Student: The target is a bacterial molybdopterin synthase sulfur carrier subunit: MKVRVLFFGHLKDRSGECEQVDAPSSATVKDVLDILCERHPELLQWLGFTRVAVNMEYASPDTPLREGDEVALLPPMSGG

The starting design is a 67-residue minibinder: SEKEKEEAKEMLRYRFKMILRNYKKNPGSRDLVREDAEKLIRAIEKGLGDFTSDDLEKLKDIVKKLQ

Modelled complex:
């Protein structure tokens, strides 16, 4: 199945605004993140601080995905 | 930089929409919505983004409802 990953903030610097991921038909958010980290190893250091949304809804690593889903990677808001 | 400011605006608007979409809809995300709303309020009060006073008041009401 195909899902679209949206990158926000500093995550765009290496990945651009979006990236398509071909994932197994039973994939979860975690499976897509694993694929992204294989493609972009530098993401590993940010995942603990990154919020994930599926179709604008808060998601967890075990959230199941479907064909055409939009997965947003949202870094921390500034202000430390 | 101007680019960083524009990227911040985009992300903050996306998060604002998420907060509005989720605060009534999913009790399981209540803590996450409240946390994000509190962080967004602080960012707006620092002058980030292009939010109105009505936007800020709505966020404060949402945080109150989720306490």
């Amino acid at each position: 199945m195909k899902v679209r990953v949206l990158f926000f903030g500093h995550l765009k610097d290496r990945s651009g605004e979006c990236e398509q991921v071909d994932a197994p038909s039973s994939a979860t958010v975690k499976d897509v993140l694993d694929i992204l980290c294989e493609r972009h190893p530098e993401l590993l250091q940010w995942l603990g601080f990154t919020r994930v949304a599926v179709n604008m809804e808060y998601a967890s690593p075990d959230t199941p995905l479907r064909e055409g889903d939009e997965v947003a990677l949202l870094p921390p808001m500034s202000g430390g | 930089s101007e680019k960083e400011k524009e990227e911040a605006k985009e992300m903050l608007r996306y998060r604002f929409k998420m907060i509005l979409r989720n605060y009534k809809k999913n009790p399981g995300s209540r803590d996450l919505v409240r946390e994000d709303a509190e962080k967004l309020i602080r960012a707006i009060e620092k002058g980030l983004g292009d939010f109105t006073s009505d936007d800020l008041e709505k966020l404060k009401d949402i945080v109150k409802k989720l306490q």

How does it sit on the target?

Tutor: Every structure and outcome here is a computed prediction, with no lab measurement behind it. The binder's first helix lays M11, Y14 and M18 across a hydrophobic patch that includes target F8, M56 and L74. Its second helix covers target Y58 and M77, while binder E35 and D36 form salt bridges with target R51. Each trial alters the baseline, meaning the best binder so far.

Student: In which direction do E35Y, D36K and K46M together push binding?

Tutor: Downward, by prediction. Both salt bridges from helix 2 to target R51 vanish, and the new lysine puts a positive charge beside that arginine. This probably matters more than replacing binder K46, which only grazes the target.

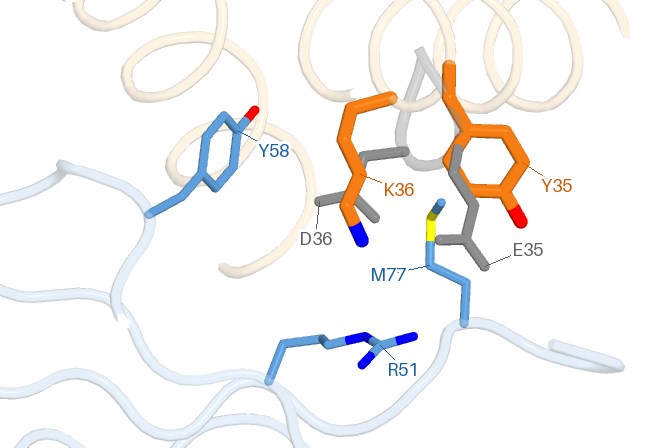
D36K and E35Y near target R51, Y58 and M77, with old side chains in gray, new ones in orange and target residues in blue. Only one of the repeated predictions is pictured each time, with dashes for its possible hydrogen bonds; the discussion ignores those that don't recur across predictions.

Student: Does K25N tend to improve or spoil binding?

Tutor: It is predicted to improve it, and becomes the baseline. The lysine in helix 1 pairs with target E57, whereas the asparagine finds no lasting partner. Binder R15 also loses a hydrogen bond to the target backbone, so the contacts don't explain the gain.

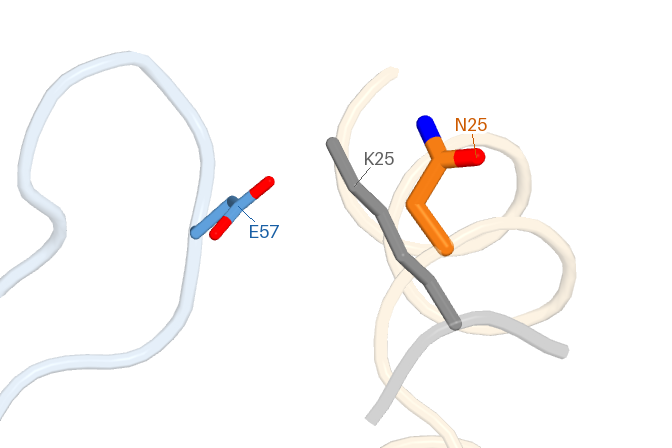
K25N beside target E57.

Student: Does the variant with R15E, R21K and L32F hold on more tightly?

Tutor: Seemingly not; its modelled grip loosens. Binder R15 lies against target R51, L74 and M77 and hydrogen-bonds to the backbone of target P75. Glutamate hardly reaches that surface, despite its suitable charge. R21K also gives up a salt bridge to target E57, while position 32 still meets target Y58, so the blame may be shared.

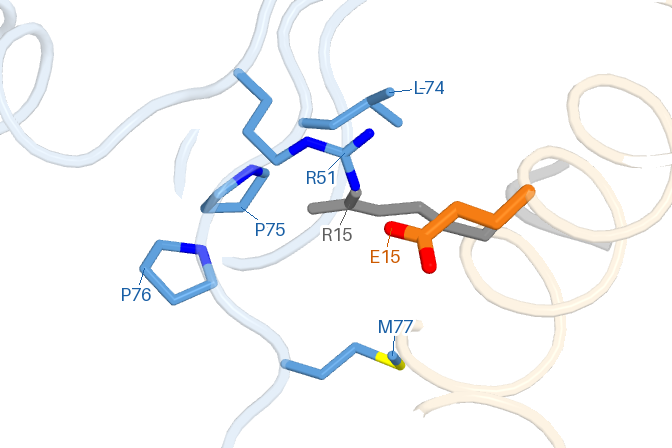
R15E among target R51, L74, P75 and M77.

Student: Is the variant with N22V, D36E and I62L predicted to bind more strongly?

Tutor: No, far more weakly. Binder N22 hydrogen-bonds to the backbone of target M56 and Y58, which valine's side chain cannot do. The longer acid at 36 keeps the salt bridge with target R51 but loses the hydrogen bond to target Y58. Either loss could matter; position 62, in helix 3, stays off the interface.

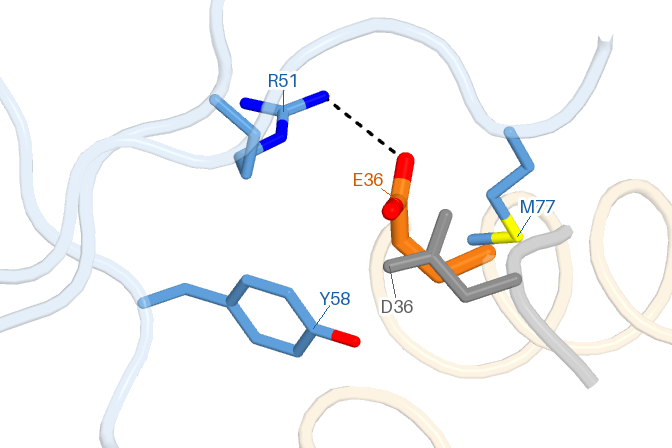
D36E with target R51, Y58 and M77.

Student: How does the combination of K5R, E7Y and L40A fare against the baseline?

Tutor: It fares better in the prediction, and all three carry forward. In helix 1, tyrosine replaces an acid lying near target D13, hydrogen-bonds to that residue and rests against target G9 and K12. Position 5 has no stable contact either way, and alanine at 40 retreats from target M77. Relief of charge repulsion is plausible, but this trial doesn't isolate it.

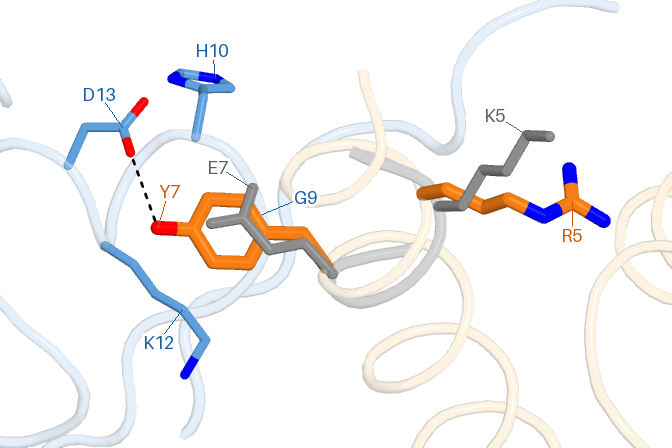
E7Y and K5R, shown with target G9, H10, K12 and D13.

Student: Are N22A, S29K and L32F a gain or a loss?

Tutor: A large predicted loss. Alanine, like valine, removes the hydrogen bonds from position 22 to the target backbone. In helix 2, position 29 lets go of target Y58, although phenylalanine at 32 adds contact with target R51. The repeated pattern suggests that those hydrogen bonds matter.

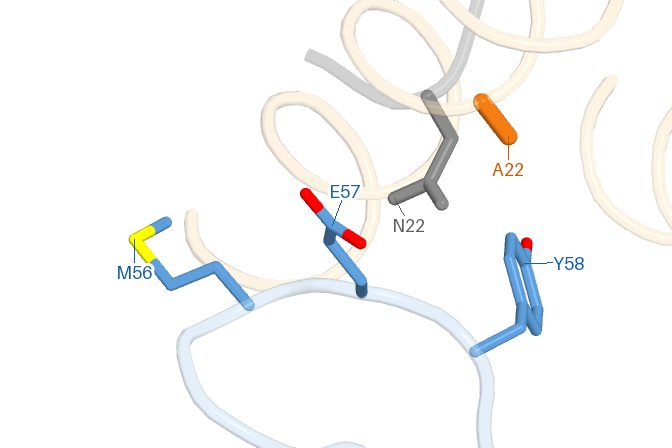
N22A beside target M56, E57 and Y58.

Student: Which way does V33M push binding?

Tutor: Sharply downward, as modelled. Both side chains touch target Y58 from helix 2, but with methionine, binder Y14 loses its contacts with target L6 and E70, and binder R15 packs less against target L74. Perhaps the longer side chain fits poorly and disturbs the neighbouring helix.

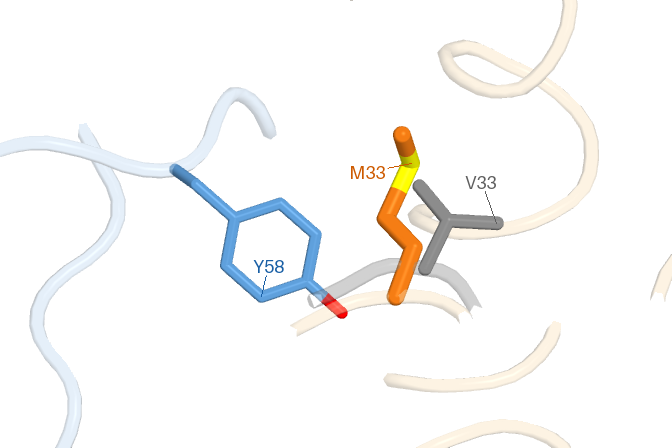
V33M next to target Y58.

Student: Do V33R, K39Y and R42L improve binding or spoil it?

Tutor: They are expected to spoil it badly. Position 33 leaves target Y58 and brings a positive charge near target R51, whose salt bridge with binder E35 disappears. That seems the likeliest cause, since position 39 still touches target M77 and position 42 has no regular partner before or after.

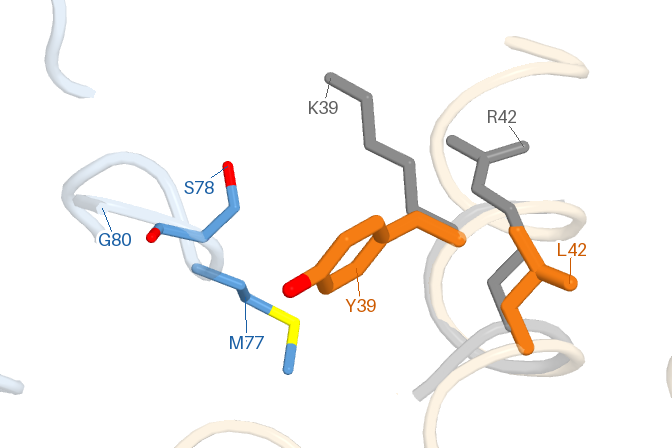
K39Y and R42L with target M77, S78 and G80.

Student: Do Y7L and R21H give a tighter hold?

Tutor: Seemingly not; the predicted hold weakens. Leucine still covers target G9 and K12 but cannot hydrogen-bond to target D13. Histidine trades arginine's salt bridge with target E57 for a hydrogen bond and no longer bonds to the backbone of target N55. Either helix 1 replacement could be responsible.

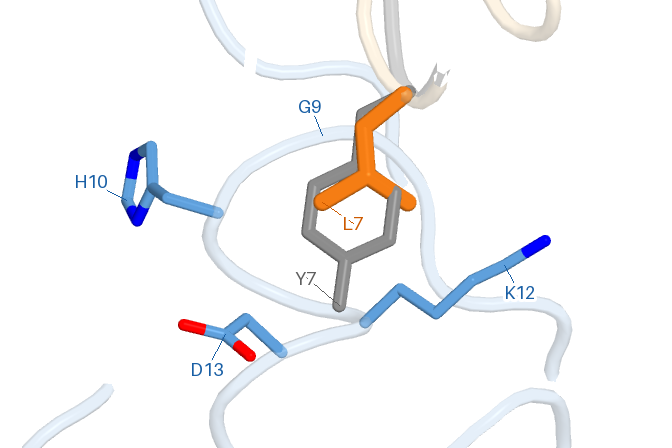
Y7L near target G9, K12 and D13.

Student: Is the variant with Y7T and D36R predicted to bind more strongly?

Tutor: No, it appears to bind much more weakly. Of tyrosine's partners, threonine keeps only target G9. Arginine at 36 loses contact with target Y58 and turns attraction to target R51 into likely repulsion, echoing the lysine tried there.

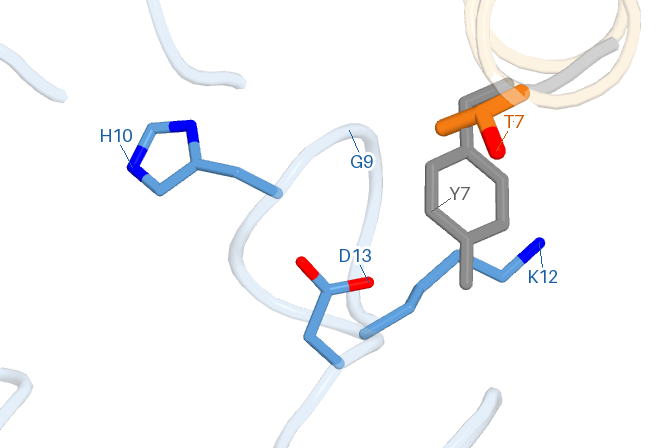
Y7T near target G9, K12 and D13.

Student: How do M18H, V33S and D36S fare against the baseline?

Tutor: Far worse, by prediction, and the binder sits differently. Binder M18 normally nestles among target A53, M56, Y58 and L74; the more polar histidine keeps only M56 of these and hydrogen-bonds to target E70. Both serines end up away from target Y58. The replacements probably remove several anchors at once, though the changed pose blurs their separate roles.

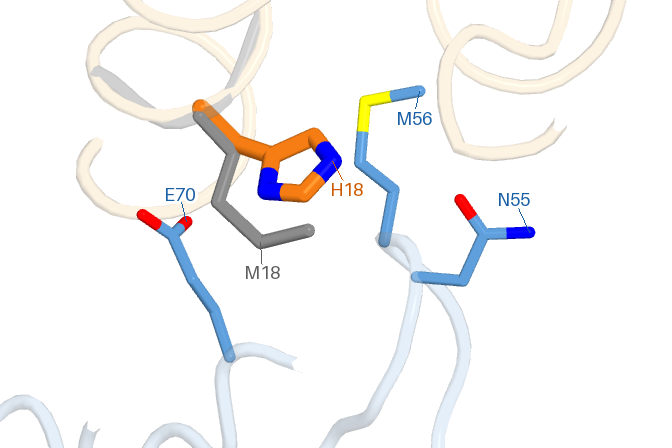
M18H with target N55, M56 and E70, the old binder laid onto the new pose.

Student: Are R15Y and N22S a gain or a loss?

Tutor: A predicted gain, and both join the baseline. Tyrosine keeps arginine's hydrogen bonds to the backbone of target L74 and P75, and lies against target R51 without a competing positive charge. Serine retains the bond to the backbone of target Y58, though not the one to target M56, and binder N25 now hydrogen-bonds to target E57. Removing repulsion while preserving polar contacts may explain it, but neither replacement is tested alone.

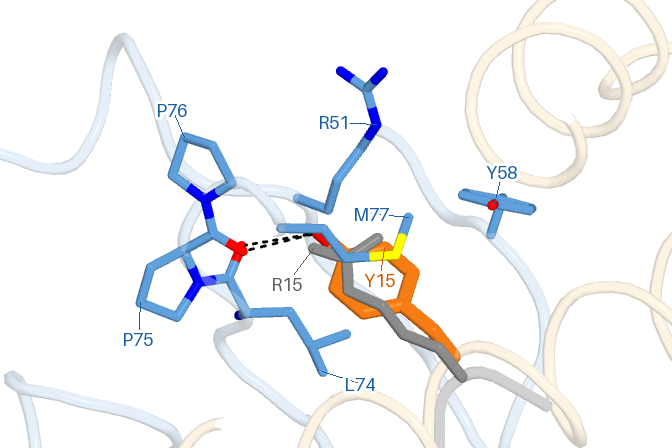
R15Y among target R51, L74, P75 and M77.

Student: In which direction does D36M push binding?

Tutor: Steeply downward in the prediction. Aspartate pairs with target R51 and hydrogen-bonds to target Y58, while methionine makes no sustained contact. Binder Y15 also loses its bonds to the target backbone. As a lone replacement, this is the clearest evidence that the aspartate anchors the interface.

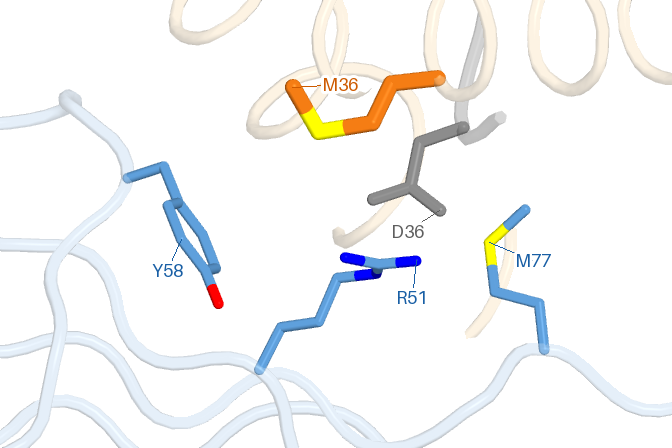
D36M with target R51, Y58 and M77.

Student: Does K3H tend to improve or spoil binding?

Tutor: It is predicted to do neither, so the baseline stands. Lysine, near the start of helix 1, forms a salt bridge with target D13, which histidine merely brushes. That bridge may be worth little, as is common when water competes for charges at an interface's edge.

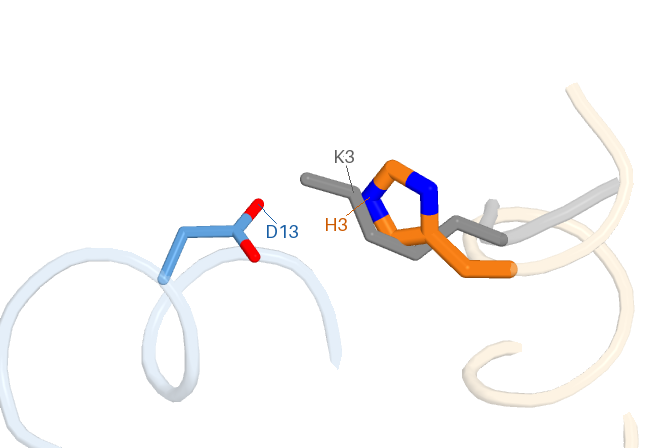
K3H beside target D13.

Student: Does the K17S variant hold on more tightly?

Tutor: Seemingly not; its computed grip stays similar, and lysine is retained. Shortening this helix 1 side chain removes most of its contact with target M56. Binder Y14, M18 and R21 also cover that methionine, which may make the contact dispensable.

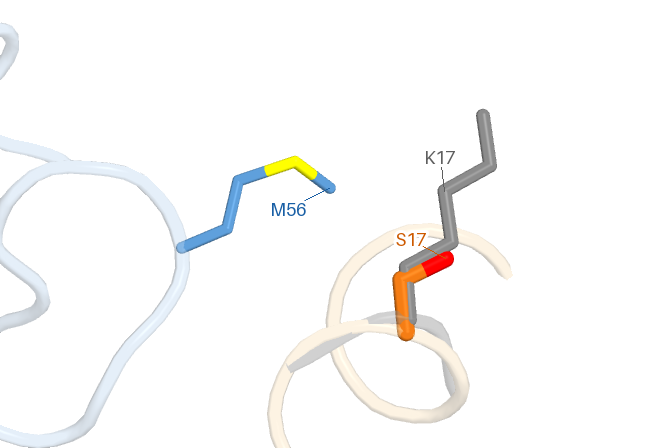
K17S beside target M56.

Student: Is the variant with K3Y, S22Y and A40Y predicted to bind more strongly?

Tutor: No, far more weakly. No reliable arrangement of the complex emerges, so the new contacts are unknown. In the baseline, binder K3 pairs with target D13, while the small S22 and A40 sit against target Y58 and M77 respectively. Tyrosines might crowd those two sites, but that is conjecture.

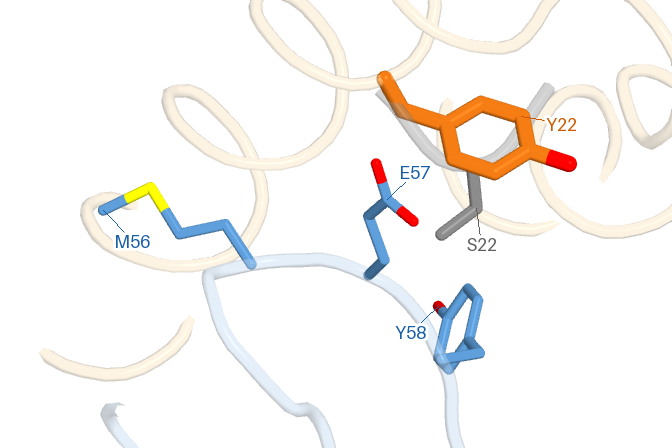
S22Y with target M56, E57 and Y58.

Student: How does Y7D fare against the baseline?

Tutor: About equally, as modelled, so tyrosine stays. Aspartate gives up contact with target G9 and sits near the like-charged target D13, but gains a salt bridge with target K12. These effects may cancel. Since an acid does about as well here, the earlier gain cannot safely be credited to E7Y alone.

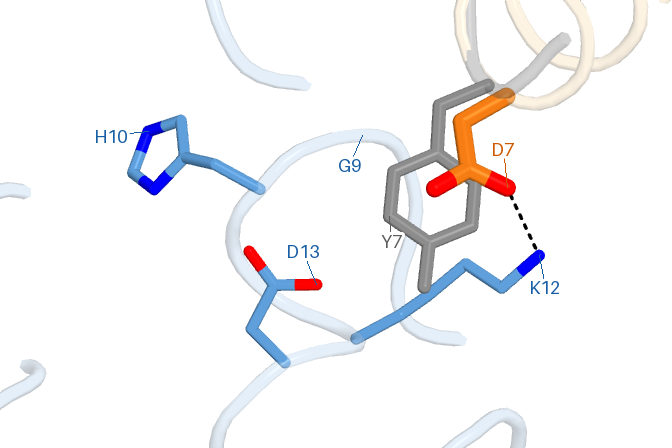
Y7D near target G9, K12 and D13.

Student: Which design comes out best overall?

Tutor: The one carrying K5R, E7Y, R15Y, N22S, K25N and L40A. Its interface is modelled with confidence, and it is predicted to bind far better than the start.

Its sequence is: SEKEREYAKEMLRYYFKMILRSYKNNPGSRDLVREDAEKAIRAIEKGLGDFTSDDLEKLKDIVKKLQ

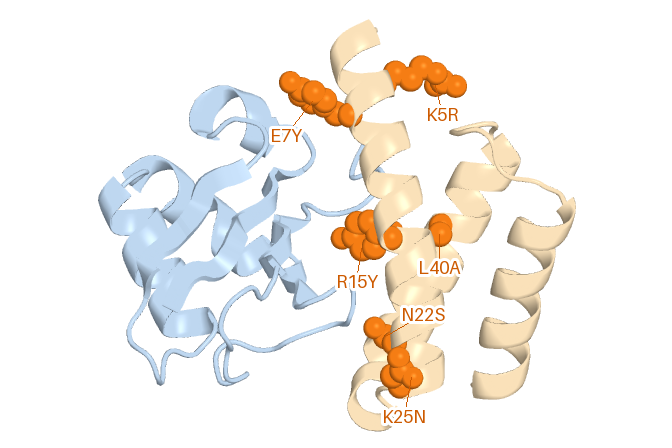
The final complex, with the target in pale blue, the binder in pale orange and side chains that differ from the start as orange spheres.

Student: What does this target want from a binder?

Tutor: The predictions favor a hydrophobic face on helix 1, with M11, Y14 and M18 covering the patch around target F8, M56 and L74. Beside it, they favor side chains that hydrogen-bond to the target backbone: a large neutral tyrosine at 15, arginine at 21, and a small polar residue at 22. Those preferences come from combined replacements, so each is tentative. Asparagine is preferred to lysine at 25, while positions 3, 7 and 17 tolerate some change.

On helix 2, the predictions most clearly favor aspartate at 36, engaging target R51 and Y58, and a compact valine at 33 against that same tyrosine. They argue against long or positively charged side chains at binder positions 33 and 36, nonpolar or bulky ones at 22, and probably an acid at 15 or a polar residue at 18.